# Designing a nanobody against an Enterococcus acetyltransferase

How can a binder cover greasy side chains without stranding the charges between them? This site on ribosomal protein S18-alanine N-acetyltransferase from Enterococcus mixes acids, bases and hydrophobic groups across strands, loops and helices. The effects on binding, like the structures, are computed rather than measured and may be mistaken.

Target: MKNKLTLRRYYKHEEPTCLYELAAASYGQSPWRLDQFADDLRGERSLYFVAELAETSSPVGFISCHQILDEVEITNLAVHPSWSRQGIAKALLATLFATVASGEQLTKVFLEVRMSNEKAQQLYLGRGFEEISRRKHYYENPAEDALIMCKILPKLP

Starting nanobody: QVQLVESGGGLVQAGGSLRLSCAASGFLGILNIMAWYRQAPGKEREWVAAIRSVGGDPRYADSVKGRFTISRDNAKNTVYLQMNSLKPEDTAVYYCNVDNRGPGEPFGDYWGQGTQVTVSA

Predicted complex (target, then binder):
């Protein structure tokens, strides 16, 4: 990464607006309304991490997940397009993995992705995710198959 | 919206067995987690077992390991709890739960109405 970044936990008391704006910028349209981000951020099972520019504290990306026991599902991974291809998504994934890895059990990290989203699939494959399932006609607008991927984290030493 | 209906509860003597079922109706996302909880009178609701729709191993509370088995039939959107070697301490209302989302949606948490299990000494 060429610019200095801070990767940190984003807590339930913080404002949800930047999450909505980053998602809208990254996906072209936010998958969730602002109030849905607010509710999810305050949820007991949710974990959020943001990447910020160290100089300005400006948020440039985030990752969110939902954790139950040793199973984690990534719900969003968004990087502002102006900061793409600088390893931010990779750094957000690494921060998530380091946080949810366990010394007691093998943590499984899951996600679902559109079959047409080859860029995201290559990112996840490069980070050790594997395809474990497909579901026909899962997504709408447009109708599309889903790919289910899983990464098994090594135990903490 | 997801609706959950439990069945299979009843009265059984200690050492006996029961099999609970929970049928889900409505949309279940690919990566949902179905679980059983229980609540004895005057006590807090406690987690019993859980199983993910895809790729996850069954998980159990320590108090039921080796005696209870959770399984699911994804074609029927139904989760089962096989309860063996039942003890009076297992007496509770058993609730079905699903942690679920639609494609690209936030998670929602859904509960059944519960089914009574009574284990007599």
């Amino acid at each position: 990464m060429k610019n200095k970044l801070t990767l940190r936990r984003y807590y339930k008391h913080e404002e949800p607006t930047c999450l909505y704006e980053l998602a809208a910028a990254s996906y072209g349209q936010s998958p969730w309304r602002l109030d849905q981000f607010a509710d999810d951020l305050r949820g007991e099972r949710s974990l959020y991490f943001v990447a910020e520019l160290a100089e300005t504290s400006s948020p440039v990306g985030f990752i969110s997940c939902h954790q139950i026991l040793d199973e984690v599902e990534i719900t969003n991974l968004a990087v502002h397009p102006s900061w793409s291809r600088q390893g931010i998504a990779k750094a957000l994934l690494a921060t998530l993995f380091a946080t949810v890895a366990s010394g007691e059990q093998l943590t499984k990290v899951f996600l679902e992705v559109r079959m047409s989203n080859e860029k995201a699939q290559q990112l996840y494959l490069g980070r050790g995710f594997e395809e474990i399932s497909r579901r026909k006609h899962y997504y709408e607008n447009p109708a599309e198959d889903a790919l289910i991927m899983c990464k098994i984290l090594p135990k903490l030493p | 919206q997801v609706q959950l209906v439990e069945s299979g509860g009843g009265l059984v003597q200690a050492g006996g067995s029961l099999r609970l079922s929970c049928a889900a109706s409505g949309f279940l996302g690919i990566l949902n987690i179905m679980a059983w909880y229980r609540q004895a009178p005057g006590k807090e609701r406690e987690w019993v077992a859980a199983i993910r729709s895809v790729g996850g191993d069954p998980r159990y509370a320590d108090s039921v390991k080796g005696r209870f088995t959770i399984s699911r039939d994804n074609a029927k959107n139904t989760v089962y709890l096989q309860m063996n070697s039942l003890k009076p301490e297992d007496t509770a209302v058993y609730y079905c739960n699903v942690d679920n989302r639609g494609p690209g949606e936030p998670f929602g948490d859904y509960w059944g109405q519960g089914t009574q299990v009574t284990v007599s000494a």

Numbering is sequential along each chain, not by an antibody scheme. Every mutation is in the nanobody, and the starting design is the first running best.

## Round 1

Problem: What do Phe107Ala and Asp109Tyr do in CDR3?

Solution: The variant ranks far worse, with no reliable placement. Phe107 rests against target His66, Glu73 and Thr75, and Asp109 pairs with target Arg45. Removing both ring and charge plausibly costs two supports.

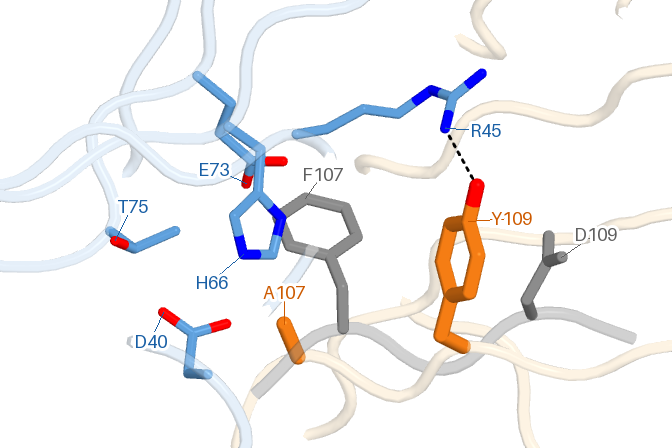
Phe107Ala and Asp109Tyr near target Arg45, His66 and Glu73, with old side chains gray, new ones orange and target residues blue. The close-ups each come from a single predicted structure, whose polar contacts are dashed; the text goes by what most predictions agree on, which may be fewer bonds.

## Round 2

Problem: How do Asp99Gly and Gly104Ala fare in CDR3?

Solution: Predicted affinity falls sharply, and the binding mode becomes uncertain. Glycine cannot reproduce Asp99's salt bridge to target Arg45 or hydrogen bond to target His66. Alanine might also disturb Gly104's backbone bond to target Trp32.

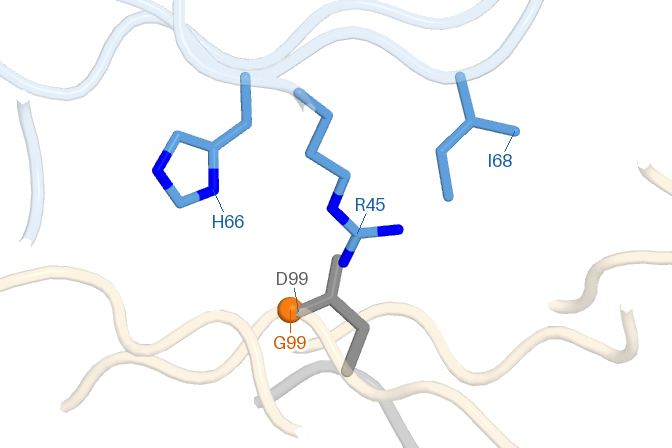
Asp99Gly beside target Arg45, His66 and Ile68.

## Round 3

Problem: What follows from Leu31Ile, Arg101Lys, Pro106Thr and Phe107Leu?

Solution: The design scores far below the running best and cannot be placed with confidence. All four original residues touch the target, including Arg101, which bridges target Glu73 and Glu112. Several swaps look conservative, but similar chemistry does not guarantee similar shape.

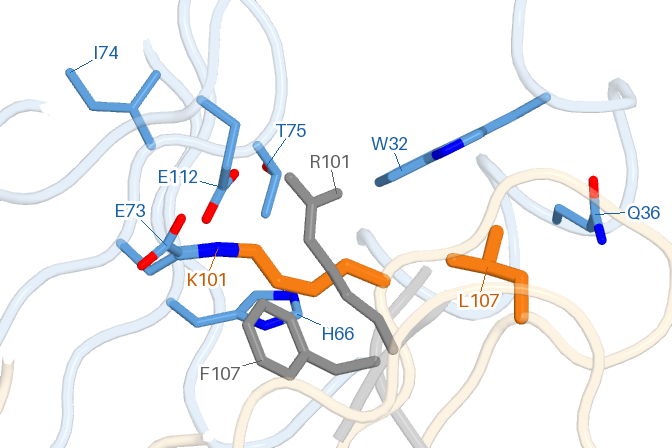
Arg101Lys and Phe107Leu near target His66, Glu73, Thr75 and Glu112.

## Round 4

Problem: What about Ile30Val, Gly55Asp, Gly104Asp and Phe107Pro?

Solution: This set ranks better and becomes the running best. In CDR1, Val30 adds target Glu112 to its neighbors, while CDR2's Asp55 keeps the backbone bond to target Lys108 and reaches target Phe110 and Ile132.

In CDR3, Asp104 trades the bond to target Trp32 for contact with target Pro31, and Pro107 exchanges target Glu73 for Trp32. Nanobody Pro106 gains target Asp40, though Asp99 loses its hydrogen bond. Broader packing may explain the gain, but no mutation is isolated.

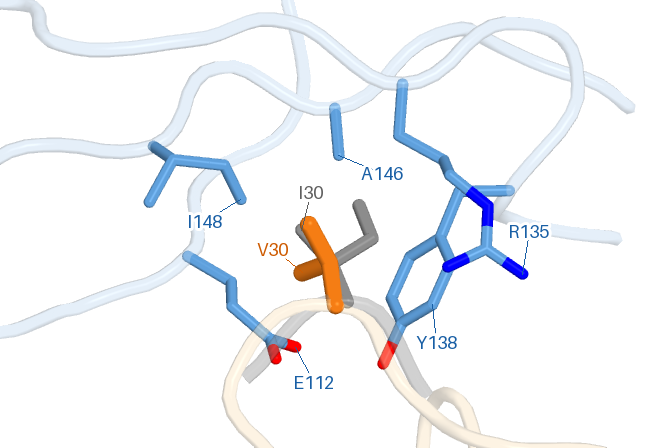
Ile30Val among target Glu112, Arg135, Tyr138 and Ile148.

## Round 5

Problem: How do Gly29His in CDR1 and Gly56Leu in CDR2 compare?

Solution: They underperform badly in silico, leaving no dependable pose. Gly29 only grazes target Arg135 and Tyr138, and Gly56 target Glu71. Such light contacts do not explain the loss, though glycine's backbone freedom may matter.

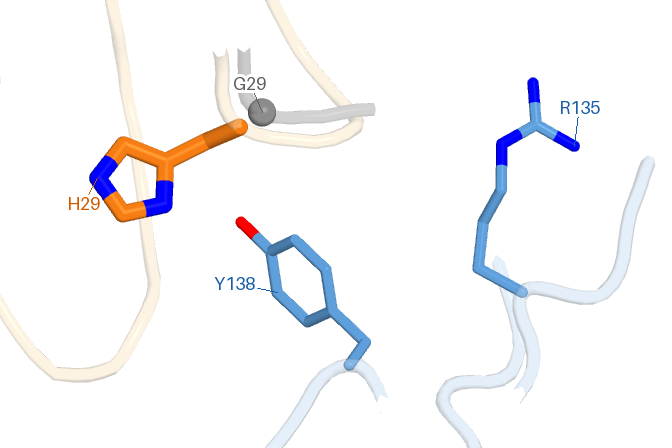
Gly29His near target Arg135 and Tyr138.

## Round 6

Problem: What comes of Gly29Ser, Asp55Gly, Asp99Tyr and Pro107Phe?

Solution: The ranking is essentially unchanged, so the running best stays. Tyr99 gives up the salt bridge but lies against target Arg45 and hydrogen-bonds to target His66. Gly55 loses target Phe110 and Ile132, Phe107 lacks proline's contact with target Trp32, and Ser29 remains peripheral. Gains and losses may cancel.

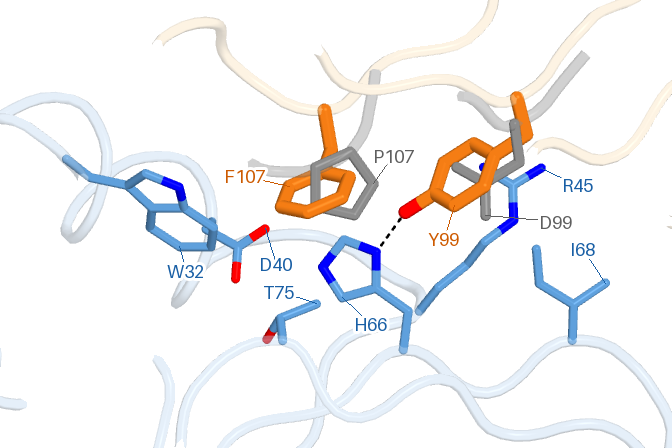
Pro107Phe and Asp99Tyr near target Trp32, Arg45, His66 and Ile68.

## Round 7

Problem: What happens with Asn97Arg and Pro103Lys in CDR3?

Solution: They are predicted to diminish binding greatly, and no credible complex emerges. Asn97 lies at the edge of target Arg45, which another arginine could repel. Lysine replaces the proline ring nestled against target Tyr138 and Tyr139.

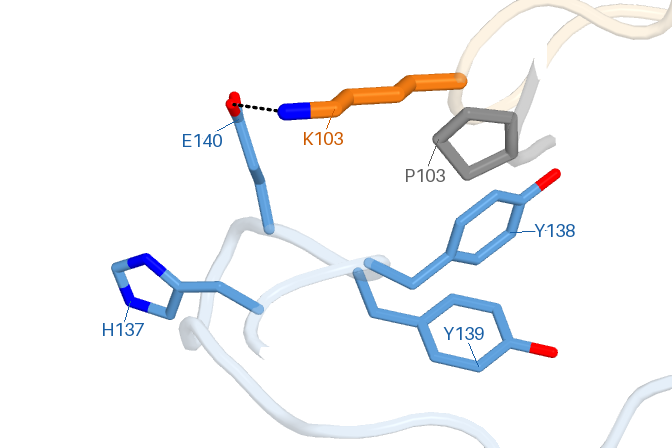
Pro103Lys beside target Tyr138 and Tyr139.

## Round 8

Problem: What is the effect of Phe27Tyr in CDR1 with Val54Ile in CDR2?

Solution: The pair ranks worse. Ile54 makes firmer contact than valine, meeting target Ile132 and Ser133. However, Tyr27 loses phenylalanine's contact with target Tyr138, and nanobody Leu28 loses its backbone bond to target Arg135. A shift in CDR1 may outweigh the added packing.

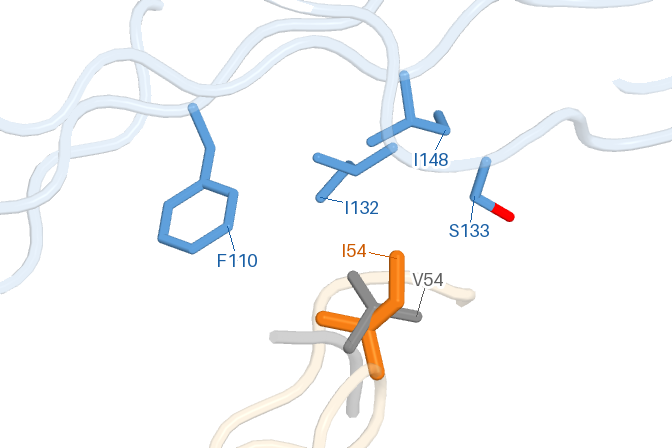
Val54Ile near target Phe110, Ile132 and Ser133.

## Round 9

Problem: How do Leu31Ile and Pro106Thr behave as a pair?

Solution: The variant scores far below the running best, without a trustworthy placement. Leu31 fits among target Glu73, Phe110, Leu111 and Ile148, where branching nearer the backbone may fit poorly. Threonine removes the ring lying against target Trp32, Gln36 and Asp40. As in round 3, either could be responsible.

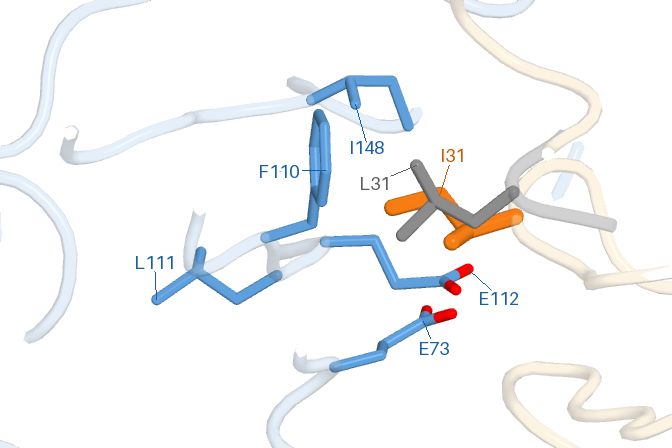
Leu31Ile among target Glu73, Phe110, Leu111 and Ile148.

## Round 10

Problem: Where do Val30Thr and Pro106His leave the design?

Solution: Predicted affinity falls steeply, and the pose is unresolved. Threonine puts a hydroxyl where Val30 meets target Ile148 and Tyr138. Histidine removes Pro106's backbone constraint beside target Trp32, possibly loosening CDR3.

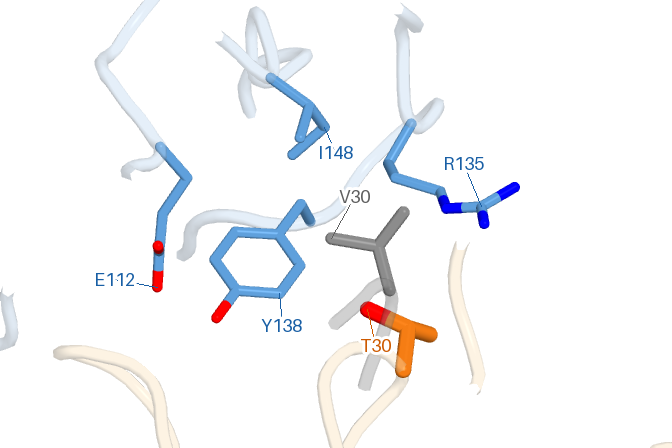
Val30Thr near target Arg135, Tyr138 and Ile148.

## Round 11

Problem: What do Arg52Lys in CDR2 and Glu105Phe in CDR3 produce?

Solution: The result ranks far worse and has no settled binding mode. Arg52 pairs with target Glu71 and leans against target Phe110; lysine keeps the charge but lacks the flat guanidinium group. Glu105 merely brushes target Trp32, so phenylalanine's role is unclear.

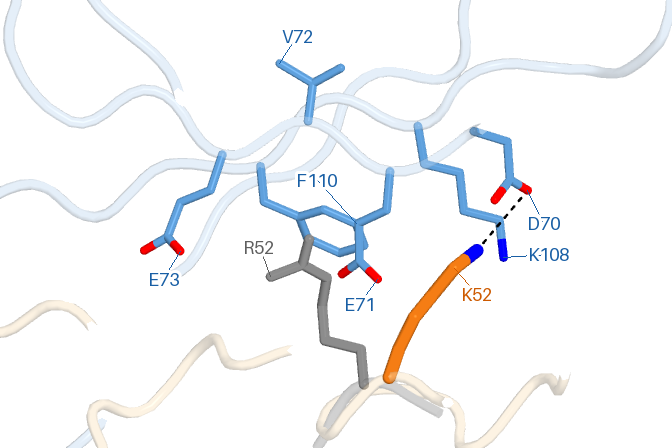
Arg52Lys near target Glu71, Glu73 and Phe110.

## Round 12

Problem: How does the design respond to Asp55Tyr and Asp99Tyr?

Solution: It outperforms the running best in silico and replaces it. Tyr55 retains the backbone bond to target Lys108 and extends across target Phe110 and Ile132 to Cys150, a nonpolar patch suited to a ring. Tyr99 trades its salt bridge for contact with target Arg45, His66 and Glu73, hydrogen-bonding to His66.

Nanobody Arg101 also gains a bond to the backbone of target Ile74, while CDR1 sheds some contacts. Both tyrosines may contribute.

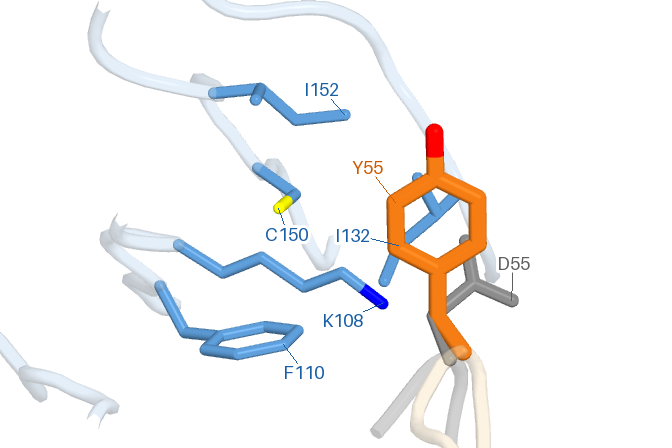
Asp55Tyr beside target Lys108, Phe110, Ile132 and Cys150.

## Round 13

Problem: What results from Pro103Asp and Pro107Met?

Solution: Predicted affinity falls heavily, with no convincing pose. Pro103 contacts target Tyr138 and Tyr139, and Pro107 target His66 and Thr75. Losing both prolines may relax CDR3, and aspartate is probably a poor partner for aromatic faces.

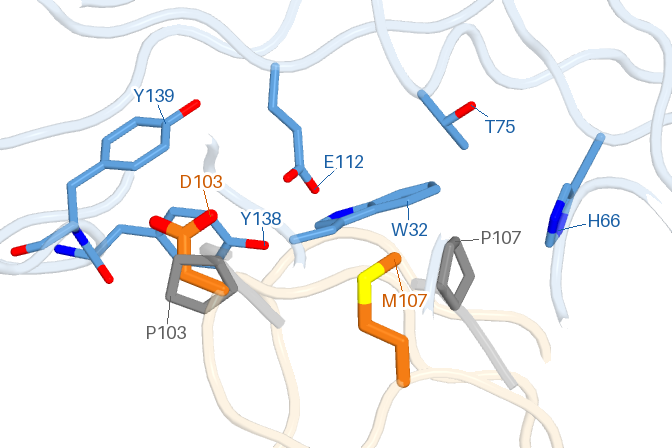
Pro107Met and Pro103Asp, laid onto the earlier design's pose, near target His66, Thr75, Tyr138 and Tyr139.

## Round 14

Problem: How do Arg52Leu and Pro107Leu perform?

Solution: They underperform severely in silico, and placement is uncertain. Leucine cannot replace Arg52's salt bridges to target Glu71 and Glu73, which may leave those acids poorly compensated. Leu107 also changes the shape presented to target His66 and Thr75.

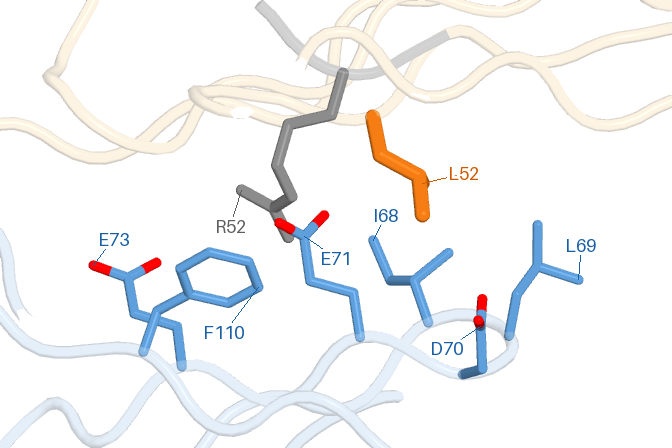
Arg52Leu near target Glu71, Glu73 and Phe110.

## Round 15

Problem: What about Pro103Leu with Pro106Gly?

Solution: This combination ranks far worse and yields no reliable complex. Leucine stays nonpolar beside target Tyr138 and Tyr139, while glycine removes the side chain touching target Trp32 and Gln36. Both free the backbone, suggesting that loop shape matters.

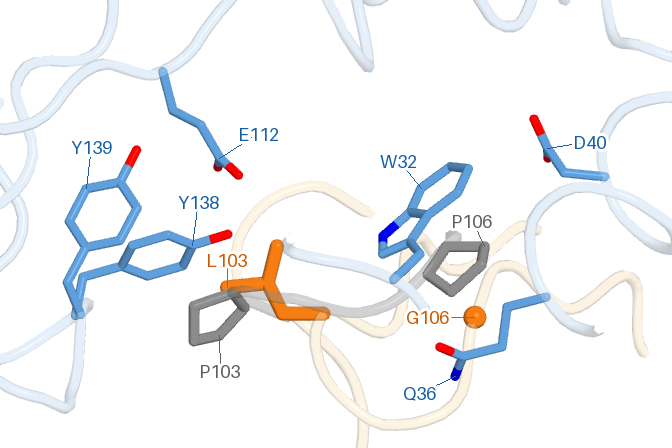
Pro103Leu and Pro106Gly near target Trp32, Gln36, Tyr138 and Tyr139.

## Round 16

Problem: What do Gly29Phe in CDR1 and Ala50Ser in CDR2 change?

Solution: The variant scores below the running best. Phe29 reaches target Glu112 and Tyr138, but nanobody Leu28 loses its bond to target Arg135, and nanobody Leu31 and Arg101 lose packing against Glu112. Ser50, like alanine, only skims target Leu69. The new ring may displace its neighbors.

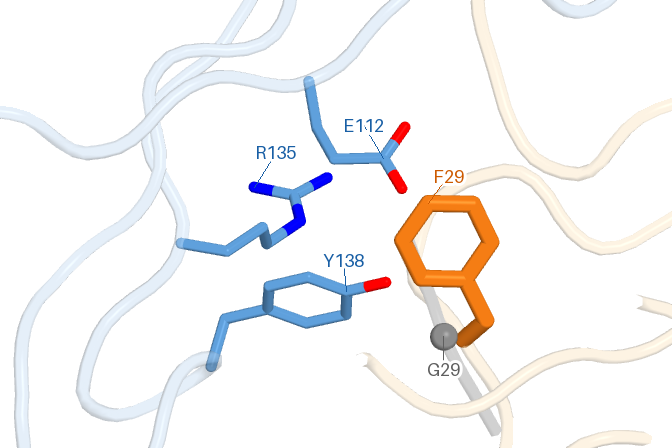
Gly29Phe near target Glu112, Arg135 and Tyr138.

## Round 17

Problem: How do Val30Ile, Leu31Ala, Ala50Asp and Arg101Lys fare together?

Solution: They are predicted to diminish binding. Lys101 preserves the salt bridges to target Glu73 and Glu112, and Ile30 trades packing for a backbone bond to target Arg135. Neither Ala31 nor Asp50 holds a stable contact, and nanobody Phe27, Ile33 and Tyr55 each lose one. Vacating leucine's place against target Phe110 and Ile148 is a plausible cause.

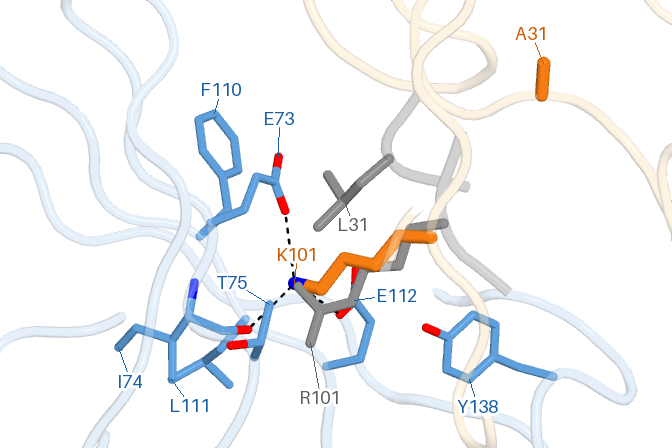
Arg101Lys and Leu31Ala near target Glu73, Phe110 and Glu112.

## Round 18

Problem: What follows from Val30Ala and Tyr99His?

Solution: The design ranks better and becomes the running best. Ala30 still touches target Arg135 and Ile148. His99 keeps the hydrogen bond to target His66 and contact with target Ile68, while releasing target Arg45 and Glu73.

Nanobody Leu31 regains target Leu111 and nanobody Asp57 pairs with target Lys108, although Arg101 loses target Glu112 and Ile74. Smaller side chains may let the loops settle differently, but the contacts do not fully explain the gain.

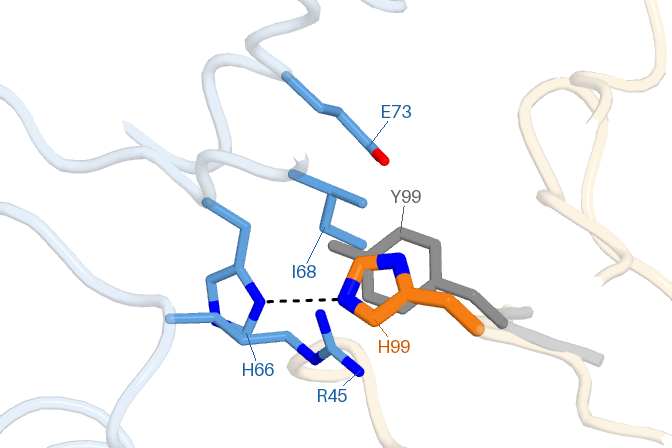
Tyr99His near target Arg45, His66, Ile68 and Glu73.

## What the target wants

The overall best comes from round 18. It ranks far better than the start and has a confidently predicted interface, carrying Ile30Ala, Gly55Tyr, Asp99His, Gly104Asp and Phe107Pro.

Final nanobody: QVQLVESGGGLVQAGGSLRLSCAASGFLGALNIMAWYRQAPGKEREWVAAIRSVYGDPRYADSVKGRFTISRDNAKNTVYLQMNSLKPEDTAVYYCNVHNRGPDEPPGDYWGQGTQVTVSA

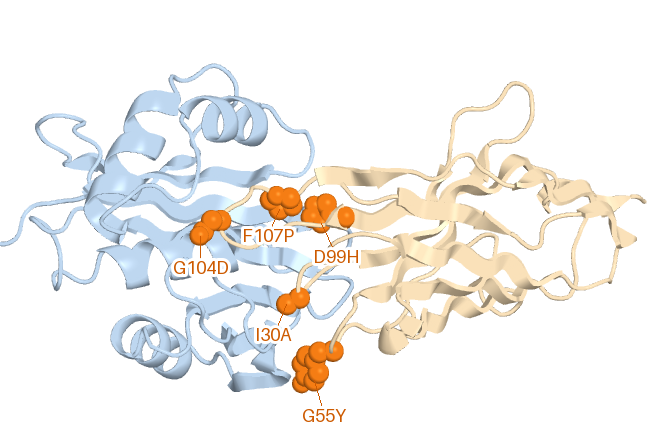
The final complex, with the target pale blue, the nanobody pale orange and side chains that differ from the start as orange spheres.

The predictions favor matched charges: nanobody Arg52 and Arg101 at target Glu71 and Glu73, Arg59 at target Asp70, Asp57 at target Lys108, and Asp109 at target Arg45.

Around these, they favor fitted packing. Nanobody Leu31 and Tyr55 cover the patch around target Phe110, Phe27 meets target Tyr138, and a small nonpolar residue suffices at position 30. In CDR3, they favor a hydrogen-bonding ring at 99 beside target His66, and prolines at 103 and 106 against the target's aromatic residues. Proline also suits 107, though phenylalanine appears tolerated.

The predictions discourage bulk at nanobody position 29, reshaping Leu31, replacing Arg52, Pro103 or Pro106, and new contacts that cost Leu28 its backbone bond to target Arg135. Because the mutations always come in groups, each preference remains an inference.